Antibody variants against a Nocardioidaceae allene oxide cyclase barrel-like domain-containing protein

Target sequence: MAVMAVGSTGPAQGSGARQAAGSTVRVYSTNTEESFVDVANDGPGLGDMFVFRSNLARGGHRVGHTGVVCTITSAHHDESQCLGSAKINGQGELTIQGLIAGNPKSFSFAITGGTGAYEGAQGTLTVYEVSNKVERLTFTITH

Starting antibody Fv, with heavy (H:) and light (L:) chains each numbered sequentially: VH: QVQLVQSGAEVKKPGASVKVSCKAFGYSFLTHKIHWVRQAPGQGLEWVGWINPWFEKTNYAQKFQGRVTMTRDTSISTAYMELSRLRSDDTAVYYCARHDGTRNRLDIWGQGTMVTVSS VL: DIQMTQSPSSVSASVGDRVTIACRASETISSYLNWYQQRPGKAPQLLIYAASRLQSGVPSRFSGSGSGTDFTLTINSLQPEDFATYYCQQHLEGDVTFGGGTKLEIK

This is the structural model for those sequences.
């Protein structure tokens, strides 16, 4: 679902200010592993999880990977809470979280922190479905 | 018991379309992708694509882009593959297979559907 | 696209022999590699996943090894029921590619 090539839906954006002199990390994500975890073994429902791993690419080269878990928090509204990290090789990690409903073509999560080059990071991850396989991830980082 | 049961053999003329079905039993249909794999007589396995039935998202091999459509009907736990503008080299057995995402494997296969394209 | 090259294309062996089948990926696929057995007239069946993990119910004479680009399937002490075609399969980045297959014939 979130931050994967499959399962992205409609725009979600924060109302926060754009950074004046922040930075942008833009990469393309392709899922390498994904699973639905049926916790109660009774079909999809509340508390079940989508688990994803993706490769990140820029300019045709692999530059990192992600891990994301989305937990179904409302079956009636088709809504999940997602948490994830993106590791950018040679730079550090960015962490993200937020809610996603349905299957949007574009949505946003909060950047909740980072390590290495991204220590102290805040801002917004915007996810845009380029194709059924590929998502564009734009980290708009503020400090 | 977990299984995939496919529709029966088809004979088609060049230029026609074929739609093969794959009905799932014994597991929650929405929780696993379904792959389609074909095998021409005496040849190897060729991946056609997959559908994620939860999101109705698809990924097709480039060779089949524009000619294949994968769909599903969740009310009867059934996946479909439709191949259009058939030609004689589309003659093959078409398999559906369940993707176990936790272990990234195709763990359950249908029995196959023979599609013959001849004039 | 990632190409999978399987060798040999066929092999003849006797019951009790050790057989090794190779599979090479055109670029690294880490351990995202599976092996399938297909007996004549049957659907493929999973043997090994994640390069080296044995599927439930598969005899221990089967083993897989490798990572990156070079992988092998080994059958120790070949049995008559092992007469089949074997396919490797990669699943990196959402696409699937099968090797060309190796036909194992008993001599």
């Amino acid at each position: 679902m979130a931050v994967m090539a499959v399962g992205s839906t409609g725009p979600a954006q924060g109302s926060g200010a754009r950074q004046a002199a922040g930075s942008t990390v833009r990469v393309y994500s392709t899922n390498t592993e994904e699973s639905f975890v049926d916790v109660a073994n009774d079909g999809p429902g509340l508390g079940d999880m989508f688990v994803f791993r993706s490769n990140l690419a820029r300019g045709g080269h692999r530059v990192g990977h992600t891990g994301v878990v989305c937990t179904i928090t409302s079956a009636h509204h088709d809504e999940s809470q997602c948490l994830g990290s993106a590791k950018i090789n040679g730079q550090g990690e960015l962490t993200i979280q937020g809610l996603i409903a349905g299957n949007p073509k574009s949505f946003s999560f909060a950047i909740t922190g980072g390590t290495g080059a991204y220590e102290g990071a805040q801002g917004t991850l915007t996810v845009y479905e380029v194709s059924n396989k590929v998502e564009r991830l734009t980290f708009t980082i503020t400090h | 018991q977990v299984q995939l049961v496919q529709s029966g053999a088809e004979v088609k003329k060049p230029g026609a379309s074929v739609k093969v079905s794959c009905k799932a039993f014994g597991y929650s249909f929405l929780t696993h992708k379904i792959h389609w794999v074909r095998q021409a007589p005496g040849q190897g396995l060729e991946w056609v694509g997959w559908i994620n039935p939860w999101f109705e998202k698809t990924n097709y091999a480039q060779k089949f882009q524009g000619r294949v459509t994968m769909t599903r009907d969740t009310s009867i736990s059934t996946a479909y593959m439709e191949l259009s503008r058939l030609r004689s080299d589309d003659t093959a057995v078409y398999y559906c297979a369940r993707h176990d995402g936790t272990r990234n494997r195709l763990d359950i296969w249908g029995q196959g559907t023979m599609v013959t394209v001849s004039s | 696209d990632i190409q999978m090259t399987q060798s040999p294309s066929s092999v003849s062996a006797s019951v009790g022999d050790r057989v090794t089948i190779a599979c090479r990926a055109s670029e690294t696929i880490s351990s995202y590699l599976n092996w399938y057995q297909q007996r004549p007239g049957k659907a493929p069946q999973l043997l090994i996943y994640a390069a080296s993990r044995l599927q439930s119910g598969v005899p221990s004479r089967f083993s897989g090894s490798g990572s990156g680009t070079d992988f092998t399937l080994t059958i120790n002490s070949l049995q008559p029921e092992d007469f089949a075609t074997y396919y490797c399969q990669q699943h990196l980045e959402g696409d699937v590619t099968f090797g060309g297959g190796t036909k194992l014939e008993i001599k």

All structures and binding outcomes here are computed predictions, not measurements.

1. In CDR-H2 of the starting design, the first incumbent, H:W54 rests against target P44, F50 and I72. Is the H:W54→P variant predicted to bind less well? Yes, far less well, and the starting design stays. The variant has no reliable modelled position on the target. Proline probably cannot cover this nonpolar patch as an aromatic ring does, and its constrained backbone may also distort the loop.

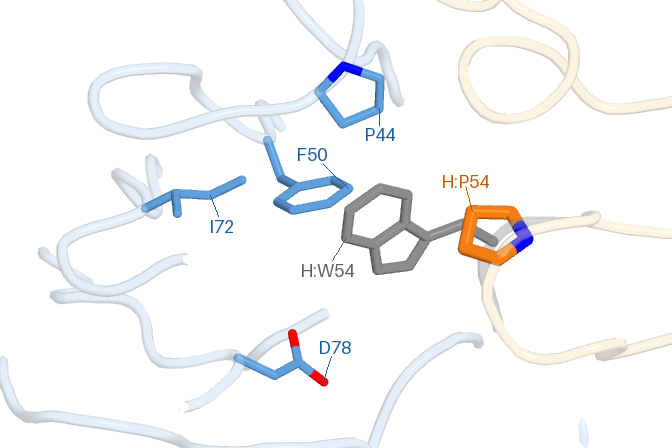
H:W54→P is overlaid on the earlier pose near target P44, F50, I72 and D78, with the old side chain gray, the new one orange and target residues blue. Throughout, dashed lines are the polar contacts of just the one model drawn; the text goes by what most predictions agree on, which may be fewer bonds.

2. H:F55 in CDR-H2 lies against target F50 and N103, while L:D95 in CDR-L3 forms a salt bridge with target K133. Would H:F55→L together with L:D95→R help or hurt the predicted interaction? It hurts greatly, and neither replacement is kept. No trustworthy binding arrangement emerges. Leucine gives up an aromatic face, and arginine would bring a positive charge toward a lysine. Either could be responsible, and this variant cannot separate them.

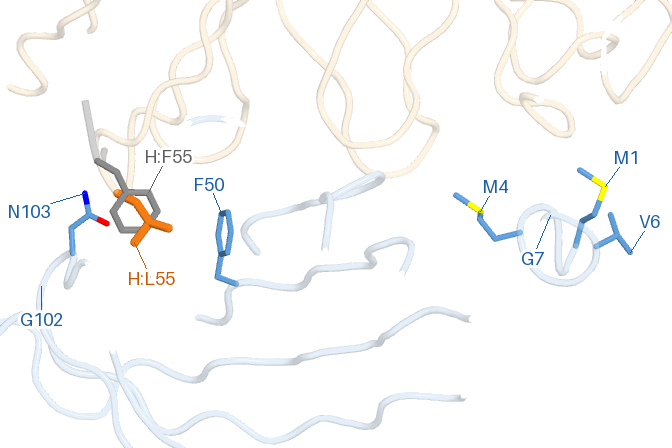
H:F55→L is shown with target residues including F50, G102 and N103.

3. H:T31 in CDR-H1 sits against target F36 and P44. Does H:T31→K hurt or help modelled binding? It hurts severely, so threonine stays. The antibody can no longer be placed with confidence. A plausible reading is that the space beside these nonpolar rings suits a compact side chain and cannot accommodate a long, charged one.

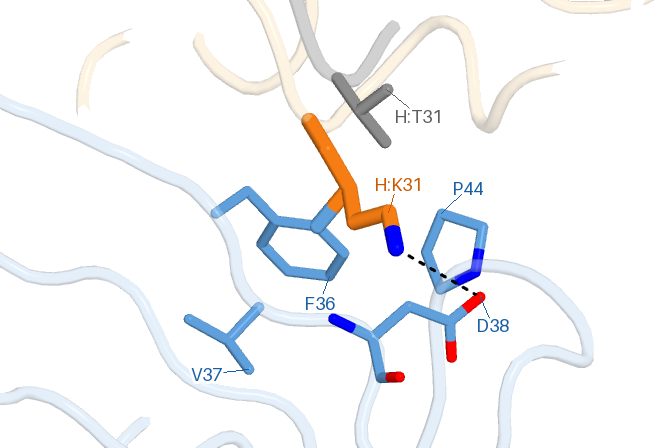
H:T31→K is shown with target F36, V37, D38 and P44.

4. H:W54→Y changes the ring that covers target P44, F50 and I72. Does it rate as helpful, harmful or neutral for predicted binding? Helpful, and this variant becomes the incumbent. Tyrosine keeps the contacts with P44 and F50, gives up I72 and forms a hydrogen bond to target D78. Nearby, H:L30 now meets target P44, and H:T31 reaches target D38. The likely advantage is that tyrosine serves both parts of a mixed site, offering a ring to the nonpolar residues and a hydroxyl to the carboxylate.

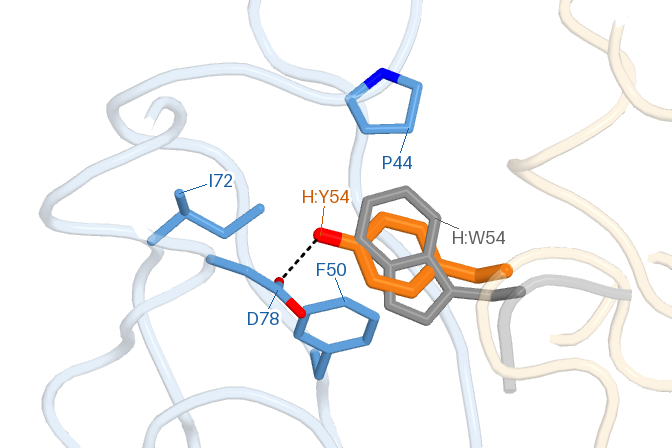
H:W54→Y is shown with target P44, F50, I72 and D78.

5. H:N52 in CDR-H2 hydrogen-bonds to target E34 in the starting design but only grazes it in the incumbent. What is the expected binding consequence of H:N52→V? Decline, so asparagine is retained. Valine makes no lasting contact with the target. Losing so faint a contact hardly explains the result, though a branched, nonpolar side chain may sit poorly near the glutamate or alter the shape of the loop.

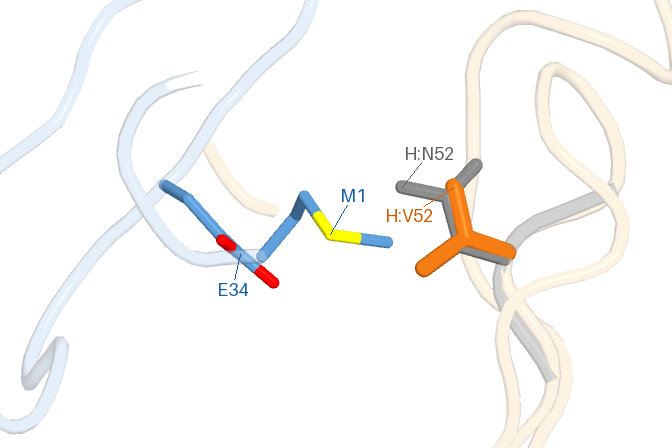
H:N52→V is shown with target M1 and E34.

6. H:K33 in CDR-H1 forms a salt bridge with target E34, and H:Y54 touches target P44 and F50 while hydrogen-bonding to D78. Can H:K33→N with H:Y54→K be regarded as beneficial for predicted engagement? No, the pair is highly detrimental, and the incumbent stands. The modelled complex is too uncertain to read for contacts. Asparagine removes the charge that pairs with E34, and lysine removes the aromatic ring, so both may contribute in unknown shares.

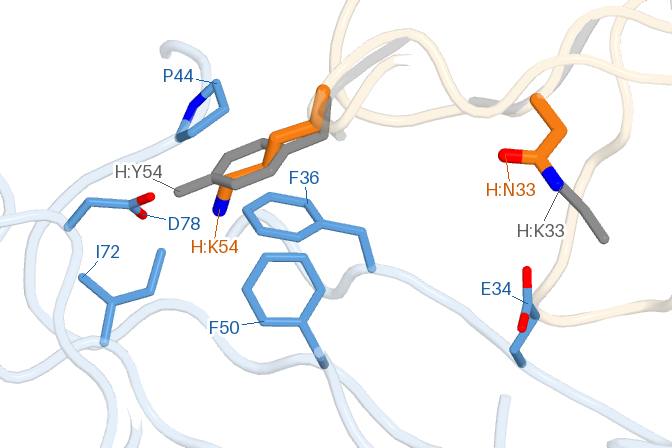
H:K33→N and H:Y54→K are overlaid on the earlier pose near target E34, P44, F50 and D78.

7. In CDR-L3, L:L92 leans on target T32, while L:E93 touches target T30 and hydrogen-bonds to target N55. Is a variant with L:L92→Y and L:E93→D predicted to bind less well than the incumbent? No, it is predicted to bind better, and both replacements go forward. L:Y92 now supplies a hydrogen bond to N55, whereas the shorter L:D93 only brushes target T30, N31 and K133. The contacts suggest that the gain comes from tyrosine, which has a polar group that leucine lacks, but this variant alone cannot establish that.

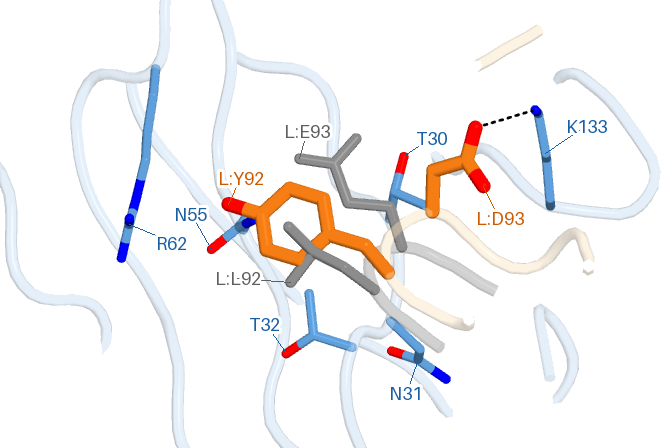
L:L92→Y and L:E93→D are shown with target T30, N31, T32, N55, R62 and K133.

8. L:D93 has only glancing contact with target T30, N31 and K133. Would L:D93→E, a return to the starting residue, help or hurt the modelled interaction? It helps, giving a new incumbent. Glutamate regains the contact with T30 and the hydrogen bond to target N55, and it forms a salt bridge with target R62. The charge is unchanged, so the reach of the extra methylene is the likely reason. This design differs from variant 4 only by L:L92→Y, which shows that the tyrosine is favorable in its own right.

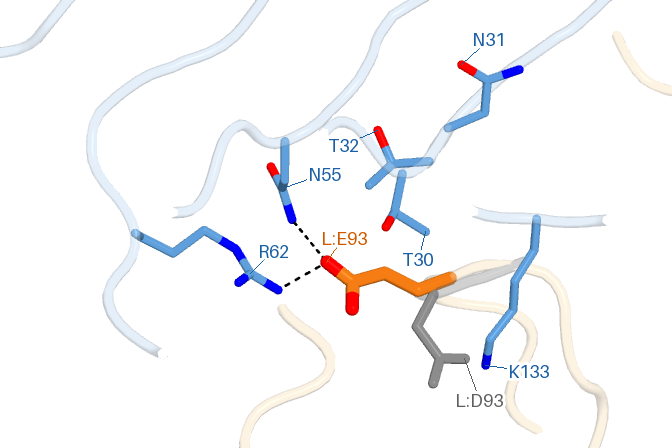
L:D93→E is shown with target T30, N31, T32, N55, R62 and K133.

9. In CDR-H1, H:L30 touches target P44, and H:T31 nestles against target F36, D38 and P44. Does combining H:L30→I with H:T31→E hurt or help predicted binding? It hurts badly, and both are dropped. Isoleucine still touches P44. Glutamate keeps F36 and D38 but loses P44, and its negative charge lies close to that of D38. The hydrogen bond from H:Y54 to target D78 also disappears, and a new salt bridge between L:E27 and target R62 does not make up the difference. Charge repulsion is a reasonable suspect, although the replacements are not tested separately. Since lysine also fares badly at H:31, size may matter as well as charge.

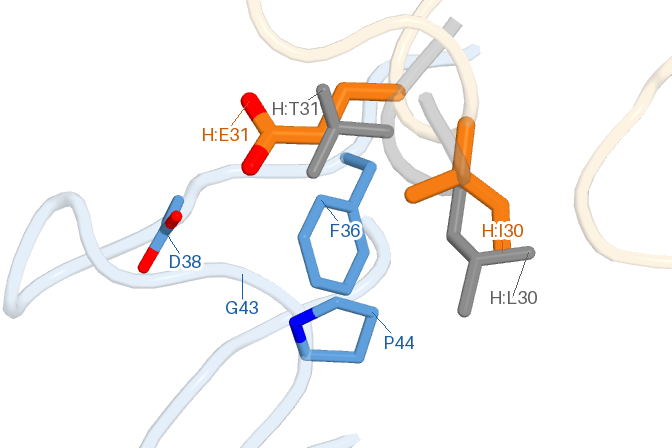
H:L30→I and H:T31→E are shown with target F36, D38, G43 and P44.

10. H:Y54 lies against target P44, F50 and D78, with a hydrogen bond to the aspartate. Is H:Y54→R helpful, harmful or neutral for computed binding? Very harmful, so tyrosine remains. No dependable bound arrangement is found. Arginine could in principle pair with D78, but the series suggests that this site needs an aromatic ring first. Tryptophan and tyrosine both support a defined complex, while the variants carrying proline, lysine or arginine do not.

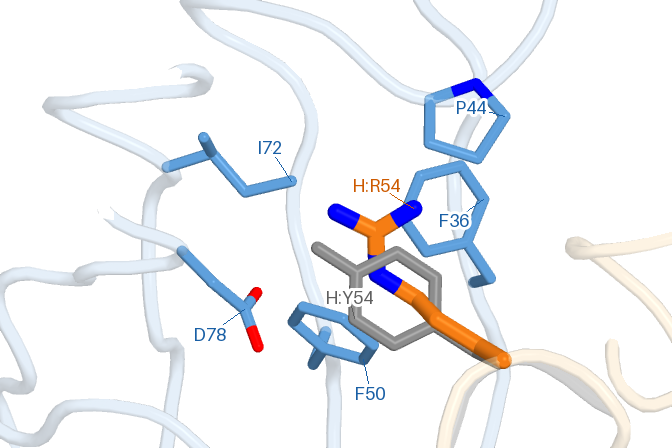
H:Y54→R is overlaid on the earlier pose near target F36, P44, F50, I72 and D78.

11. L:Y32 in CDR-L1 rests on target T32 and E33 and hydrogen-bonds to the latter. What verdict describes the predicted effect of L:Y32→W on binding? Decline, and the incumbent is unchanged. Tryptophan still touches E33 but loses the hydrogen bond and the contact with T32. Elsewhere, H:N59 gains packing against target K133 as L:D95 loses it. The larger ring apparently cannot substitute for a hydroxyl placed within reach of the glutamate.

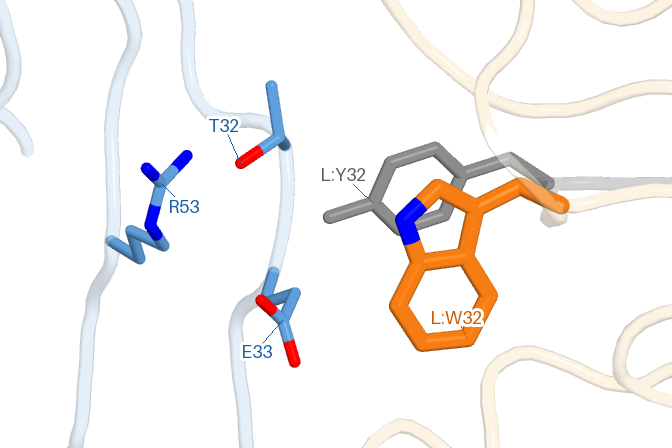
L:Y32→W is shown with target T32, E33 and R53.

12. H:G101 in CDR-H3 only skims the target strand at E34 and S35. Can H:G101→Y be considered beneficial for modelled engagement? No, it is strongly detrimental, and glycine is kept. The variant finds no convincing placement on the target. There may be no room for a ring so close to the strand, or the loop may need a backbone shape that only glycine adopts easily.

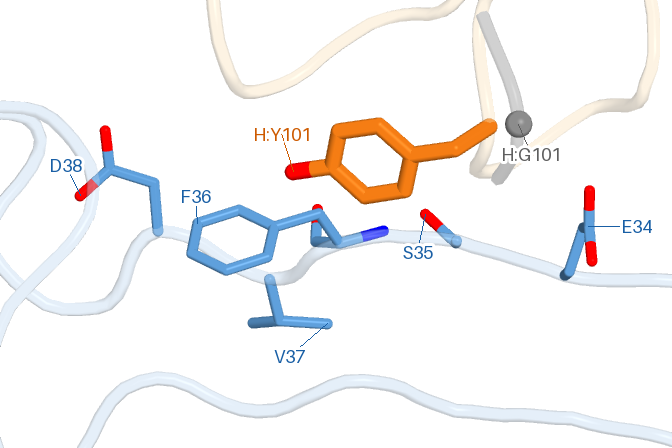
H:G101→Y is overlaid on the earlier pose near target E34, S35, F36, V37 and D38.

13. H:T102 in CDR-H3 hydrogen-bonds to target S35 through both its backbone and its side chain. Is the H:T102→S variant expected to bind less well than the incumbent? No, about as well, and the incumbent keeps its place. Serine preserves the backbone bond but not the side-chain one, and L:D95 loses its packing against target K133. The backbone bond may therefore be the more important part of this contact.

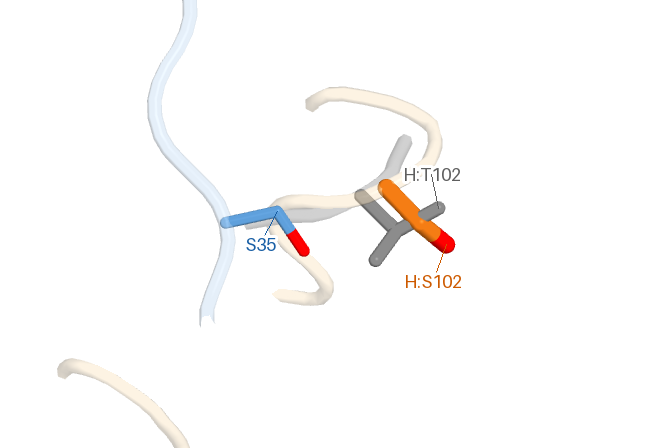
H:T102→S is shown with target S35.

14. L:Y32→T replaces the tyrosine that covers target T32 and E33 and hydrogen-bonds to E33. Would it help or hurt the predicted interaction? It hurts, and tyrosine stays. Threonine makes no persistent contact with the target. L:Y92 loses its packing on T32 and L:E93 shifts there from target T30, while H:K57 loses contact with target N132. New hydrogen bonds from L:Y92 to target R62 and from H:T58 to N132 do not compensate. Together with the tryptophan result, this suggests that the position needs both a hydroxyl and a ring to carry it far enough.

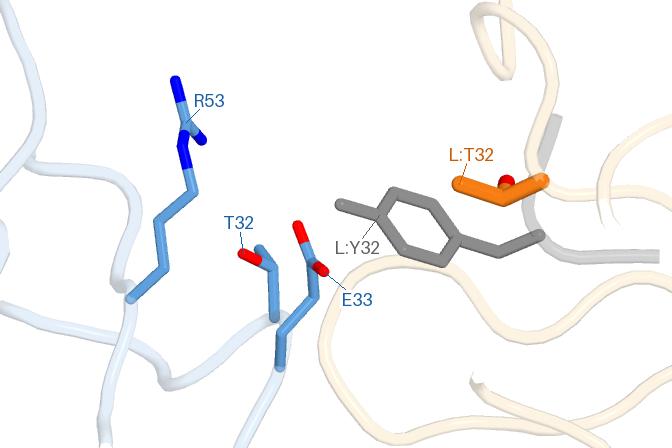
L:Y32→T is shown with target T32, E33 and R53.

The best design overall is variant 8, which differs from the start by H:W54→Y and L:L92→Y. It is predicted to bind far better than the starting design, and its interface is modelled with confidence.

Its sequence: VH: QVQLVQSGAEVKKPGASVKVSCKAFGYSFLTHKIHWVRQAPGQGLEWVGWINPYFEKTNYAQKFQGRVTMTRDTSISTAYMELSRLRSDDTAVYYCARHDGTRNRLDIWGQGTMVTVSS VL: DIQMTQSPSSVSASVGDRVTIACRASETISSYLNWYQQRPGKAPQLLIYAASRLQSGVPSRFSGSGSGTDFTLTINSLQPEDFATYYCQQHYEGDVTFGGGTKLEIK

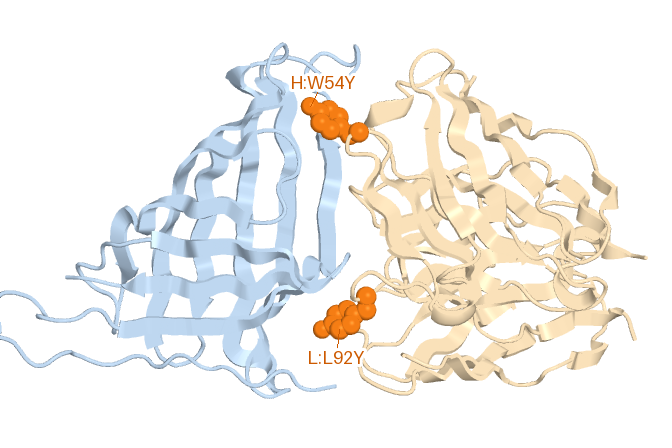
The whole final complex is shown with the target pale blue, the antibody pale orange and the side chains from H:W54→Y and L:L92→Y as orange spheres.

On the heavy chain, the predictions favor an aromatic ring at H:54 against target P44 and F50, preferably tyrosine, which also hydrogen-bonds to target D78. Around it, the favored design has compact H:T31 beside target F36 and D38, aromatic H:F55 on target F50, and positive H:K33 paired with target E34, although the last two are changed only alongside other replacements. H:N52 and H:G101 appear worth keeping despite their faint contacts. At H:102, either threonine or serine maintains the backbone bond to target S35.

On the light chain, the predictions favor tyrosines at L:32 and L:92, which lie against target T32 and hydrogen-bond to target E33 and N55, respectively. Acidic side chains meet the target's positive charges, with glutamate at L:93 long enough to reach R62 and aspartate at L:95 pairing with K133. The predictions argue against long charged residues at H:31, proline or basic residues at H:54, valine at H:52, bulk at H:101, and tryptophan or threonine at L:32. More tentatively, they also argue against placing like charges beside target D38 or K133.